# Redesigning an antibody against a bacterial carrier domain-containing protein

The target was a carrier domain-containing protein from bacteria.

Target sequence: MYLEIQETLKQFISEELLNTRDTIDGDDNLLIDGMVDSIGMLRLVAFIEESYNLKVPYEDLTIENFGTVTVIADYLQRRQVSKN

Starting antibody Fv, numbered sequentially along each chain: VH: QVQLQQSDAELVKPGASVKISCKASGYTFTFPFIHWVKQKPEQGLEWIGYITLENGDTKYNEKFKGKATLTADKSSSTAYMQLNSLTSEDSAVYFCKMERGGYWGQGTTLTVSS VL: DIVMTQSQKFMSTSLGNRVSVTCKASQNVRIAVAWFQQKPGQSPKTLIYSASNRYSGVPDRFTGSGSGTDFTLTINNVQSEDLAEYFCQQDYKYPLTFGGGTKLEIK

Structure prediction before any mutation:
Amino acid sequence: MYLEIQETLKQFISEELLNTRDTIDGDDNLLIDGMVDSIGMLRLVAFIEESYNLKVPYEDLTIENFGTVTVIADYLQRRQVSKN
Amino acid sequence: QVQLQQSDAELVKPGASVKISCKASGYTFTFPFIHWVKQKPEQGLEWIGYITLENGDTKYNEKFKGKATLTADKSSSTAYMQLNSLTSEDSAVYFCKMERGGYWGQGTTLTVSS
Amino acid sequence: DIVMTQSQKFMSTSLGNRVSVTCKASQNVRIAVAWFQQKPGQSPKTLIYSASNRYSGVPDRFTGSGSGTDFTLTINNVQSEDLAEYFCQQDYKYPLTFGGGTKLEIK
């Protein structure tokens, strides 16, 4: 499930946000390097909320939680324990 | 209720090929990954790879490239694993599984015997 | 490949006791660890995902803990139906790898 979340996110980021067939790495920096801008991040959050049926509070939109695909997957794993 | 129904046990000769099926039903999520796992007595579990039912994307354990070929039929929600050039080392129970929800098929026993 | 080591091949306990099955990863896998139960002659059943989360229908006497490299499945108030082999698995990096298993015997 952890790797499946990453594969799903990588595909969305590459194809929908970056318009490329090239694979990104799970540790590629999404925010600091400007790979994903603020509009792209909002689209990514909407995709996550629909795909995993959860709400992401705006206070969770931090570099610690969303800076890479790897940390997003970690965040989503923790949210399955805390969601209700 | 999610169910993974696998095809029946197979008894085959060395050098042959076999195709094992895994029919998924009852899932509601949009990105079902079907993983394949090999279990030999006393040797534990080995991950073979996955296929996505939505678009047929695959990932293989390098150890099984050339041995296993994963395909899917989206309309029937069925994943397939073909095993080629069978030897006695391929005798095992093969499981399909869906990581999301933690579901396992019932297993398919493959016996390769001369 | 990430090696998952279950140092105890066999464990023996009595009904009502608490038992802990351990698993060590050869490198940091964060919380990307699952635990499976396999009863004799049956398919595996997933108990725990993400180190500590129980799947629906798993009794709360099963608890998972740990992060990084050291992981534990704890069975409180062991029941006769807990006679099984228990496996850990990492899904942090490909290929997915399993521990060698721990067989729990109940006296």

All structures and binding outcomes here were predicted computationally, and none was measured.

## 1. Light-chain Asn53Gly

Light-chain Asn53Gly, in CDR-L2, was predicted to stabilize the complex and became the current lead. The asparagine had only grazed target Gln77, and the glycine just reached target Asn84. The antibody shifted: heavy-chain Phe31 gained packing against target Gln11 and Phe12, and heavy-chain Phe33 against target Thr8, while some packing elsewhere was lost. Removing a little-used side chain may have let the antibody settle differently.

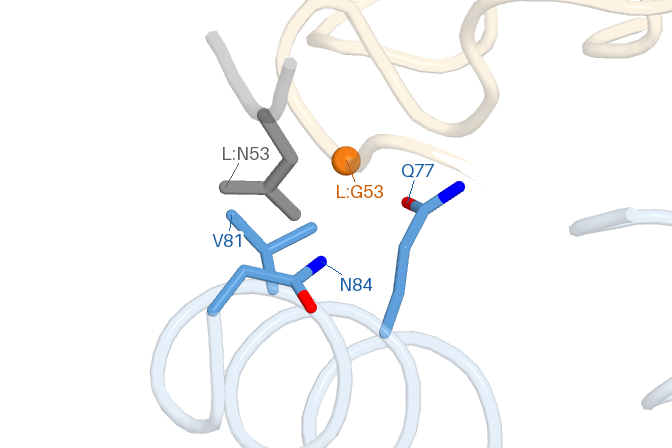
Light-chain Asn53Gly, with the old side chain in gray, the new residue in orange, and target Gln77, Val81 and Asn84 in blue. In every panel, a dashed line is a polar contact in that particular model; the text counts only contacts that most of the models share.

## 2. Heavy-chain Glu99Ile, light-chain Tyr92Ala

Together, heavy-chain Glu99Ile and light-chain Tyr92Ala were predicted to stabilize the complex, and both were kept. In CDR-H3, Glu99 had hydrogen-bonded to the backbone of target Met1 but sat near the negative target Glu4. Isoleucine packed against both, plausibly relieving charge repulsion.

In CDR-L3, alanine gave up the tyrosine's packing against target Tyr2. The pose moved again, and heavy-chain Arg100 reached target Met1 and Asn84. Neither change could be credited alone.

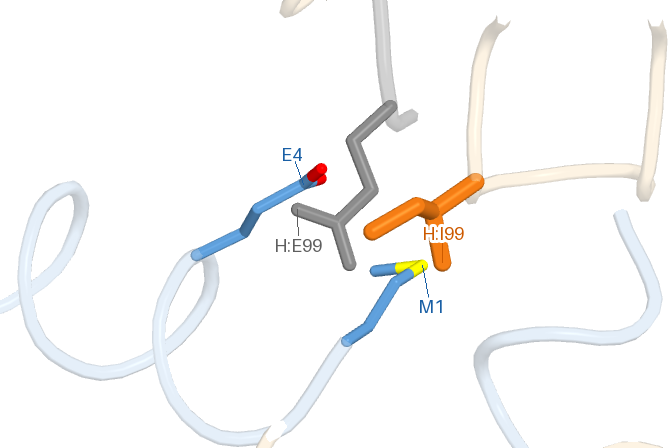
Heavy-chain Glu99Ile beside target Met1 and Glu4.

## 3. Light-chain Ile31Val/Tyr55Ile/Ala92Asp/Leu96Phe

The light-chain Ile31Val/Tyr55Ile/Ala92Asp/Leu96Phe mutant was predicted to destabilize the complex greatly. Ile31 had rested against target Gln77 and Arg78, and Tyr55 against target Lys83, but their smaller replacements held no lasting contact. Asp92 only brushed target Leu3, while Phe96 packed against it. Light-chain Arg30 and Asp91 also lost hydrogen bonds to target Tyr2, so the damage had several possible sources.

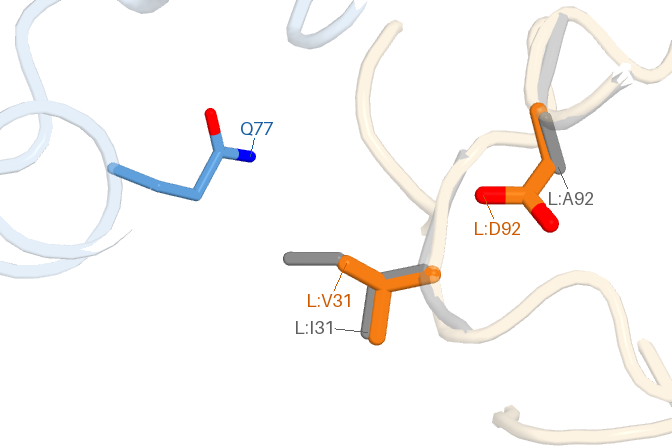
Light-chain Ile31Val/Ala92Asp with target Gln77, the old binder overlaid on the new pose.

## 4. Heavy-chain Phe31Tyr, light-chain Lys93Glu

Heavy-chain Phe31Tyr with light-chain Lys93Glu left predicted stability about the same, so the current lead stayed. In CDR-H1, tyrosine kept the contact with target Phe47 and added Thr8, Gln11 and Phe12. Light-chain position 93 skimmed target Leu3 with either charge. Losses at heavy-chain Ile99 and Arg100 may have offset the gains.

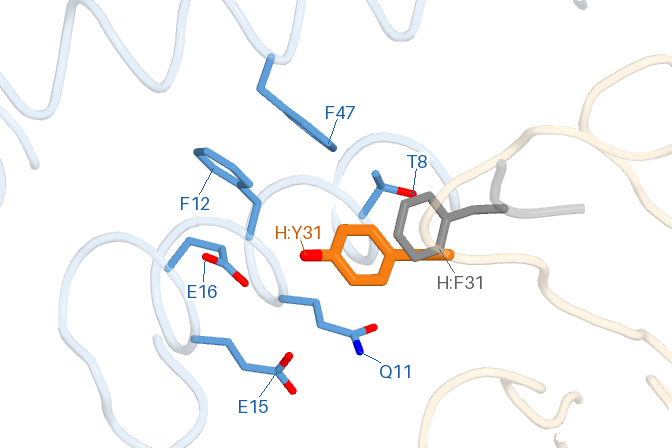
Heavy-chain Phe31Tyr among target Thr8, Gln11, Phe12 and Phe47.

## 5. Heavy-chain Thr52Met

Heavy-chain Thr52Met, in CDR-H2, was predicted to be roughly neutral and was not adopted. Threonine had made no consistent contact, and the longer methionine only just reached target Gln11, apparently too little to matter.

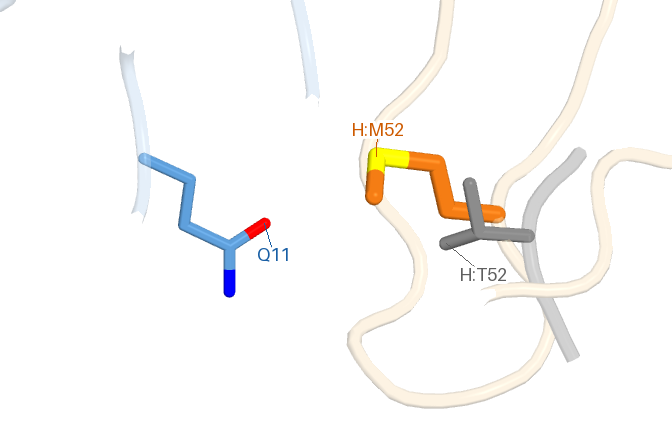
Heavy-chain Thr52Met near target Gln11.

## 6. Heavy-chain Tyr50Arg/Asp57Gln, light-chain Ser50Tyr/Asp91Phe

Combining heavy-chain Tyr50Arg/Asp57Gln with light-chain Ser50Tyr/Asp91Phe was predicted to destabilize the complex severely. The mutant could not be placed reliably, so only the old contacts offered clues. Both heavy-chain residues had touched the target lightly. Light-chain Ser50, however, had hydrogen-bonded to target Gln77, and light-chain Asp91 to the backbone of target Met1 and Tyr2. Bulky rings probably suited these polar sites poorly.

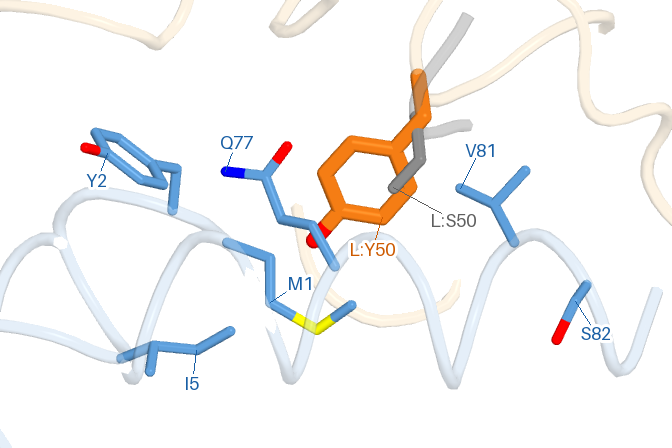
Light-chain Ser50Tyr with target Met1, Tyr2, Gln77 and Val81.

## 7. Heavy-chain Arg100Tyr

Heavy-chain Arg100Tyr, in CDR-H3, was predicted to destabilize the complex. Arginine had lain against target Met1 and Asn84 and hydrogen-bonded to the backbone of target Ser51 and Asn84. Tyrosine packed against target Met1 and Tyr52 without those bonds. A rigid ring seemed a poor substitute for a long, flexible hydrogen-bond donor.

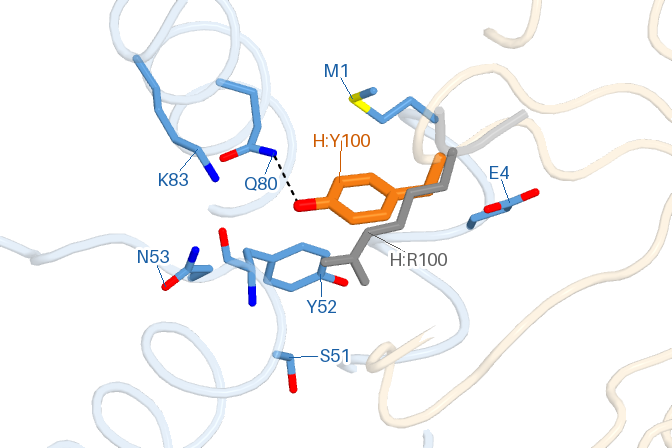
Heavy-chain Arg100Tyr near target Met1, Ser51 and Tyr52.

## 8. Heavy-chain Arg100Thr

For heavy-chain Arg100Thr, the prediction was again a destabilized complex. Threonine hydrogen-bonded to target Glu4 in place of arginine's contacts, and the pose shifted, bringing heavy-chain Asp57 near the like-charged target Glu15. Both replacements at position 100 suggested that arginine's reach to the target backbone mattered.

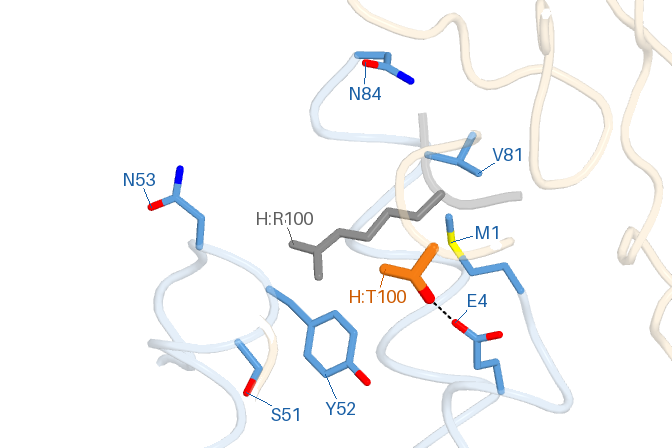
Heavy-chain Arg100Thr with target Met1, Glu4, Ser51 and Asn84.

## 9. Heavy-chain Thr52Met/Asp57Met/Gly101Asn, light-chain Lys93Glu

Heavy-chain Thr52Met/Asp57Met/Gly101Asn plus light-chain Lys93Glu was predicted to stabilize the complex, and this mutant became the current lead. In the heavy chain, Met57 packed against target Gln11, which aspartate had only grazed, while Asn101 lost glycine's backbone hydrogen bond to target Ser82. The pose shifted, bringing heavy-chain Phe31 and Phe33 back onto target Thr8, Gln11 and Phe12 at the cost of CDR-H3 contacts with target Met1 and Asn84.

Heavy-chain Met52 and light-chain Glu93 made only faint contact, and both had appeared in neutral mutants. Asp57Met was a plausible contributor, since it removed a negative charge facing an acidic helix, but no mutant isolated it.

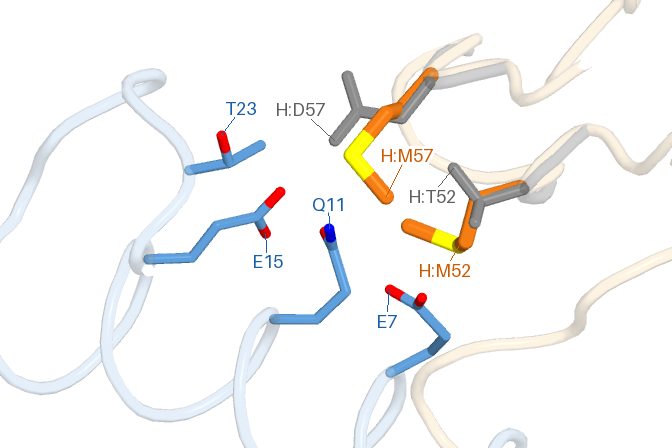
Heavy-chain Thr52Met/Asp57Met with target Glu7, Gln11 and Glu15, the old binder overlaid on the new pose.

## 10. Light-chain Leu96Phe

On its own, light-chain Leu96Phe in CDR-L3 was predicted to destabilize the complex sharply. Phenylalanine packed against target Leu3, which leucine had merely brushed. But heavy-chain Tyr50 lost its hydrogen bond to target Glu7, light-chain Tyr94 its packing there, and heavy-chain Ile99 its packing against target Glu4. The larger ring may have displaced its neighbors, and may also have hurt mutant 3.

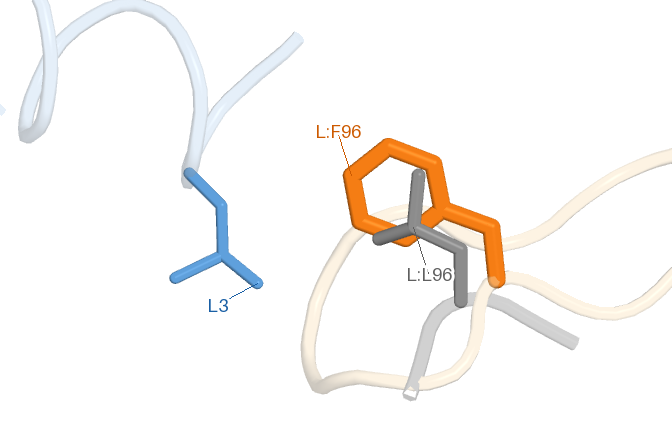
Light-chain Leu96Phe beside target Leu3.

## 11. Heavy-chain Phe31Trp/Asn55Asp, light-chain Gly53Thr/Asp91Thr

Heavy-chain Phe31Trp/Asn55Asp with light-chain Gly53Thr/Asp91Thr was predicted to be strongly destabilizing and gave no trustworthy pose. Heavy-chain Asn55 had hydrogen-bonded to target Gln11 and Glu15, where aspartate risked repulsion. Tryptophan may have crowded the patch at target Phe12 and Phe47. The light-chain changes put a side chain back at position 53 and replaced Asp91, which had held the target's N-terminus. Any of these could have contributed.

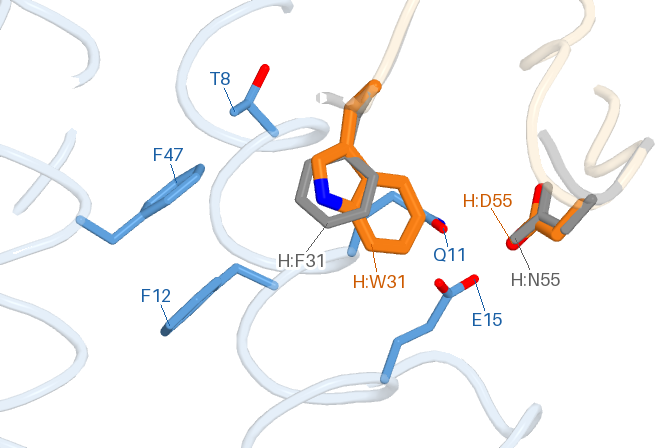
Heavy-chain Phe31Trp/Asn55Asp overlaid on the earlier pose, with target Gln11, Phe12, Glu15 and Phe47.

## 12. Heavy-chain Asn55His, light-chain Ala32Arg/Glu93Phe/Leu96Phe

Pairing heavy-chain Asn55His with light-chain Ala32Arg/Glu93Phe/Leu96Phe was predicted to destabilize the complex greatly. No dependable pose emerged. Histidine put the asparagine's hydrogen bonds at risk, and arginine added bulk where alanine had lightly touched target Tyr2 and Gln77. Both phenylalanines replaced residues near target Leu3. Because Leu96Phe had been costly alone, the other changes could not be judged.

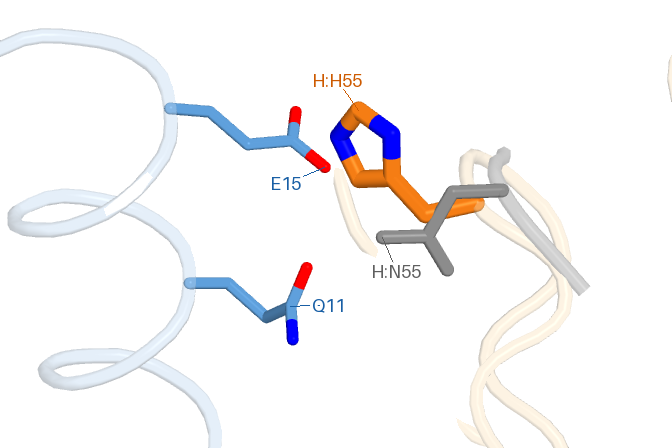
Heavy-chain Asn55His overlaid on the earlier pose, with target Gln11 and Glu15.

## 13. Light-chain Tyr94Leu/Leu96Thr

Light-chain Tyr94Leu/Leu96Thr brought a large predicted destabilization. Tyr94 had packed against target Leu3 and Glu7 and hydrogen-bonded to the latter. Leucine, lacking the ring and hydroxyl, kept only the Leu3 contact, while Thr96 made no persistent contact. Heavy-chain Tyr50, Met57 and Ile99 lost packing too, suggesting that this end of CDR-L3 helped seat both chains.

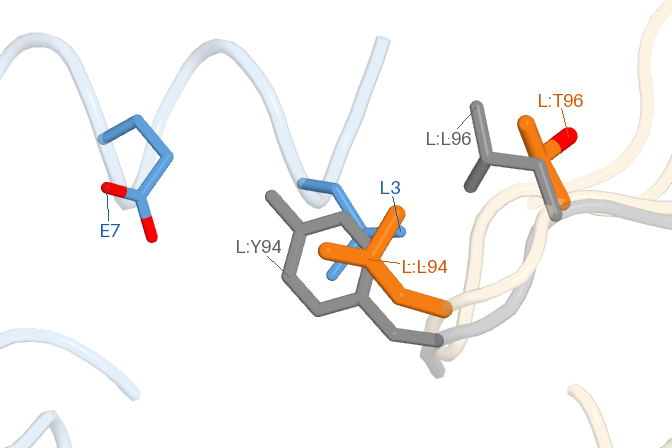
Light-chain Tyr94Leu/Leu96Thr beside target Leu3 and Glu7.

## 14. Heavy-chain Phe31Tyr/Phe33Tyr, light-chain Tyr49Phe/Asp91Phe

The mutant with heavy-chain Phe31Tyr/Phe33Tyr and light-chain Tyr49Phe/Asp91Phe was predicted to destabilize the complex severely, and its pose was uncertain. Heavy-chain Phe33 had lain across target Glu4, Glu7 and Thr8, and the light-chain framework residue Tyr49 against target Met1 and Val81. The aromatic swaps only added or removed a hydroxyl, and Phe31Tyr had been tolerated in mutant 4. Asp91Phe, which removed a hydrogen-bond acceptor for the target's N-terminal backbone, was the likeliest cause, though unproven.

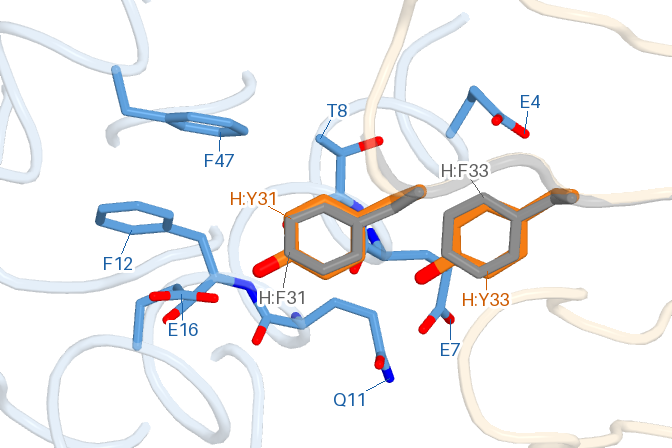
Heavy-chain Phe31Tyr/Phe33Tyr overlaid on the earlier pose, with target Glu4, Glu7, Thr8, Phe12 and Phe47.

## 15. Light-chain Ser50Lys

Light-chain Ser50Lys, in CDR-L2, was predicted to destabilize the complex greatly and left no reliable pose. Serine had nestled against target Gln77 and hydrogen-bonded to it. The long, charged lysine probably did not fit, as may also have been true of tyrosine in mutant 6.

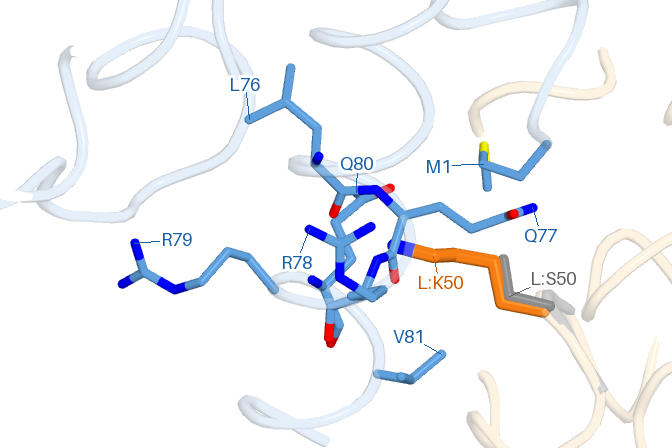
Light-chain Ser50Lys overlaid on the earlier pose, with target Gln77, Arg78 and Val81.

## The resulting design

The best design was mutant 9, predicted to form a far more stable complex than the starting antibody, with a confidently modelled interface. It carried heavy-chain Thr52Met/Asp57Met/Glu99Ile/Gly101Asn and light-chain Asn53Gly/Tyr92Ala/Lys93Glu.

Final sequence: VH: QVQLQQSDAELVKPGASVKISCKASGYTFTFPFIHWVKQKPEQGLEWIGYIMLENGMTKYNEKFKGKATLTADKSSSTAYMQLNSLTSEDSAVYFCKMIRNGYWGQGTTLTVSS VL: DIVMTQSQKFMSTSLGNRVSVTCKASQNVRIAVAWFQQKPGQSPKTLIYSASGRYSGVPDRFTGSGSGTDFTLTINNVQSEDLAEYFCQQDAEYPLTFGGGTKLEIK

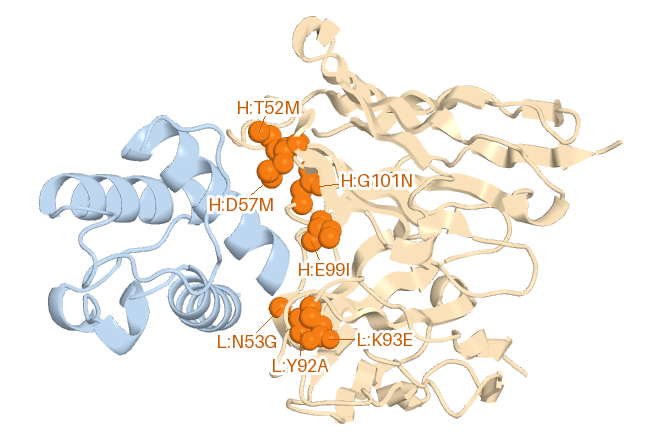
The final complex, with the target in pale blue, the antibody in pale orange and the changed side chains as orange spheres.

## What this target wants from a binder

Along the target's acidic first helix, the predictions favored uncharged partners. Aromatic heavy-chain Phe31 and Phe33 covered this helix and nearby target Phe47, while hydrophobic heavy-chain Ile99 and Met57 met target Glu4 and Gln11. Hydrogen bonds ran from heavy-chain His35 to target Glu4, from heavy-chain Tyr50 and light-chain Tyr94 to target Glu7, and from heavy-chain Asn55 to target Gln11 and Glu15.

Elsewhere, they favored a small polar light-chain Ser50 at target Gln77 and a long donor, heavy-chain Arg100, reaching the backbone of target Ser51. The best model also kept a salt bridge from light-chain Arg30 to target Asp74, and light-chain Asp91 on the target's N-terminal backbone. Every mutant lacking that aspartate fared far worse, though it was never changed alone.

The predictions argued against bulk at light-chain positions 50 and 96, against shrinking light-chain Tyr94 and Leu96 together, and, more tentatively, against acidic side chains facing the target's glutamates. They did not favor a new contact that came at the expense of the network around target Glu4 and Glu7.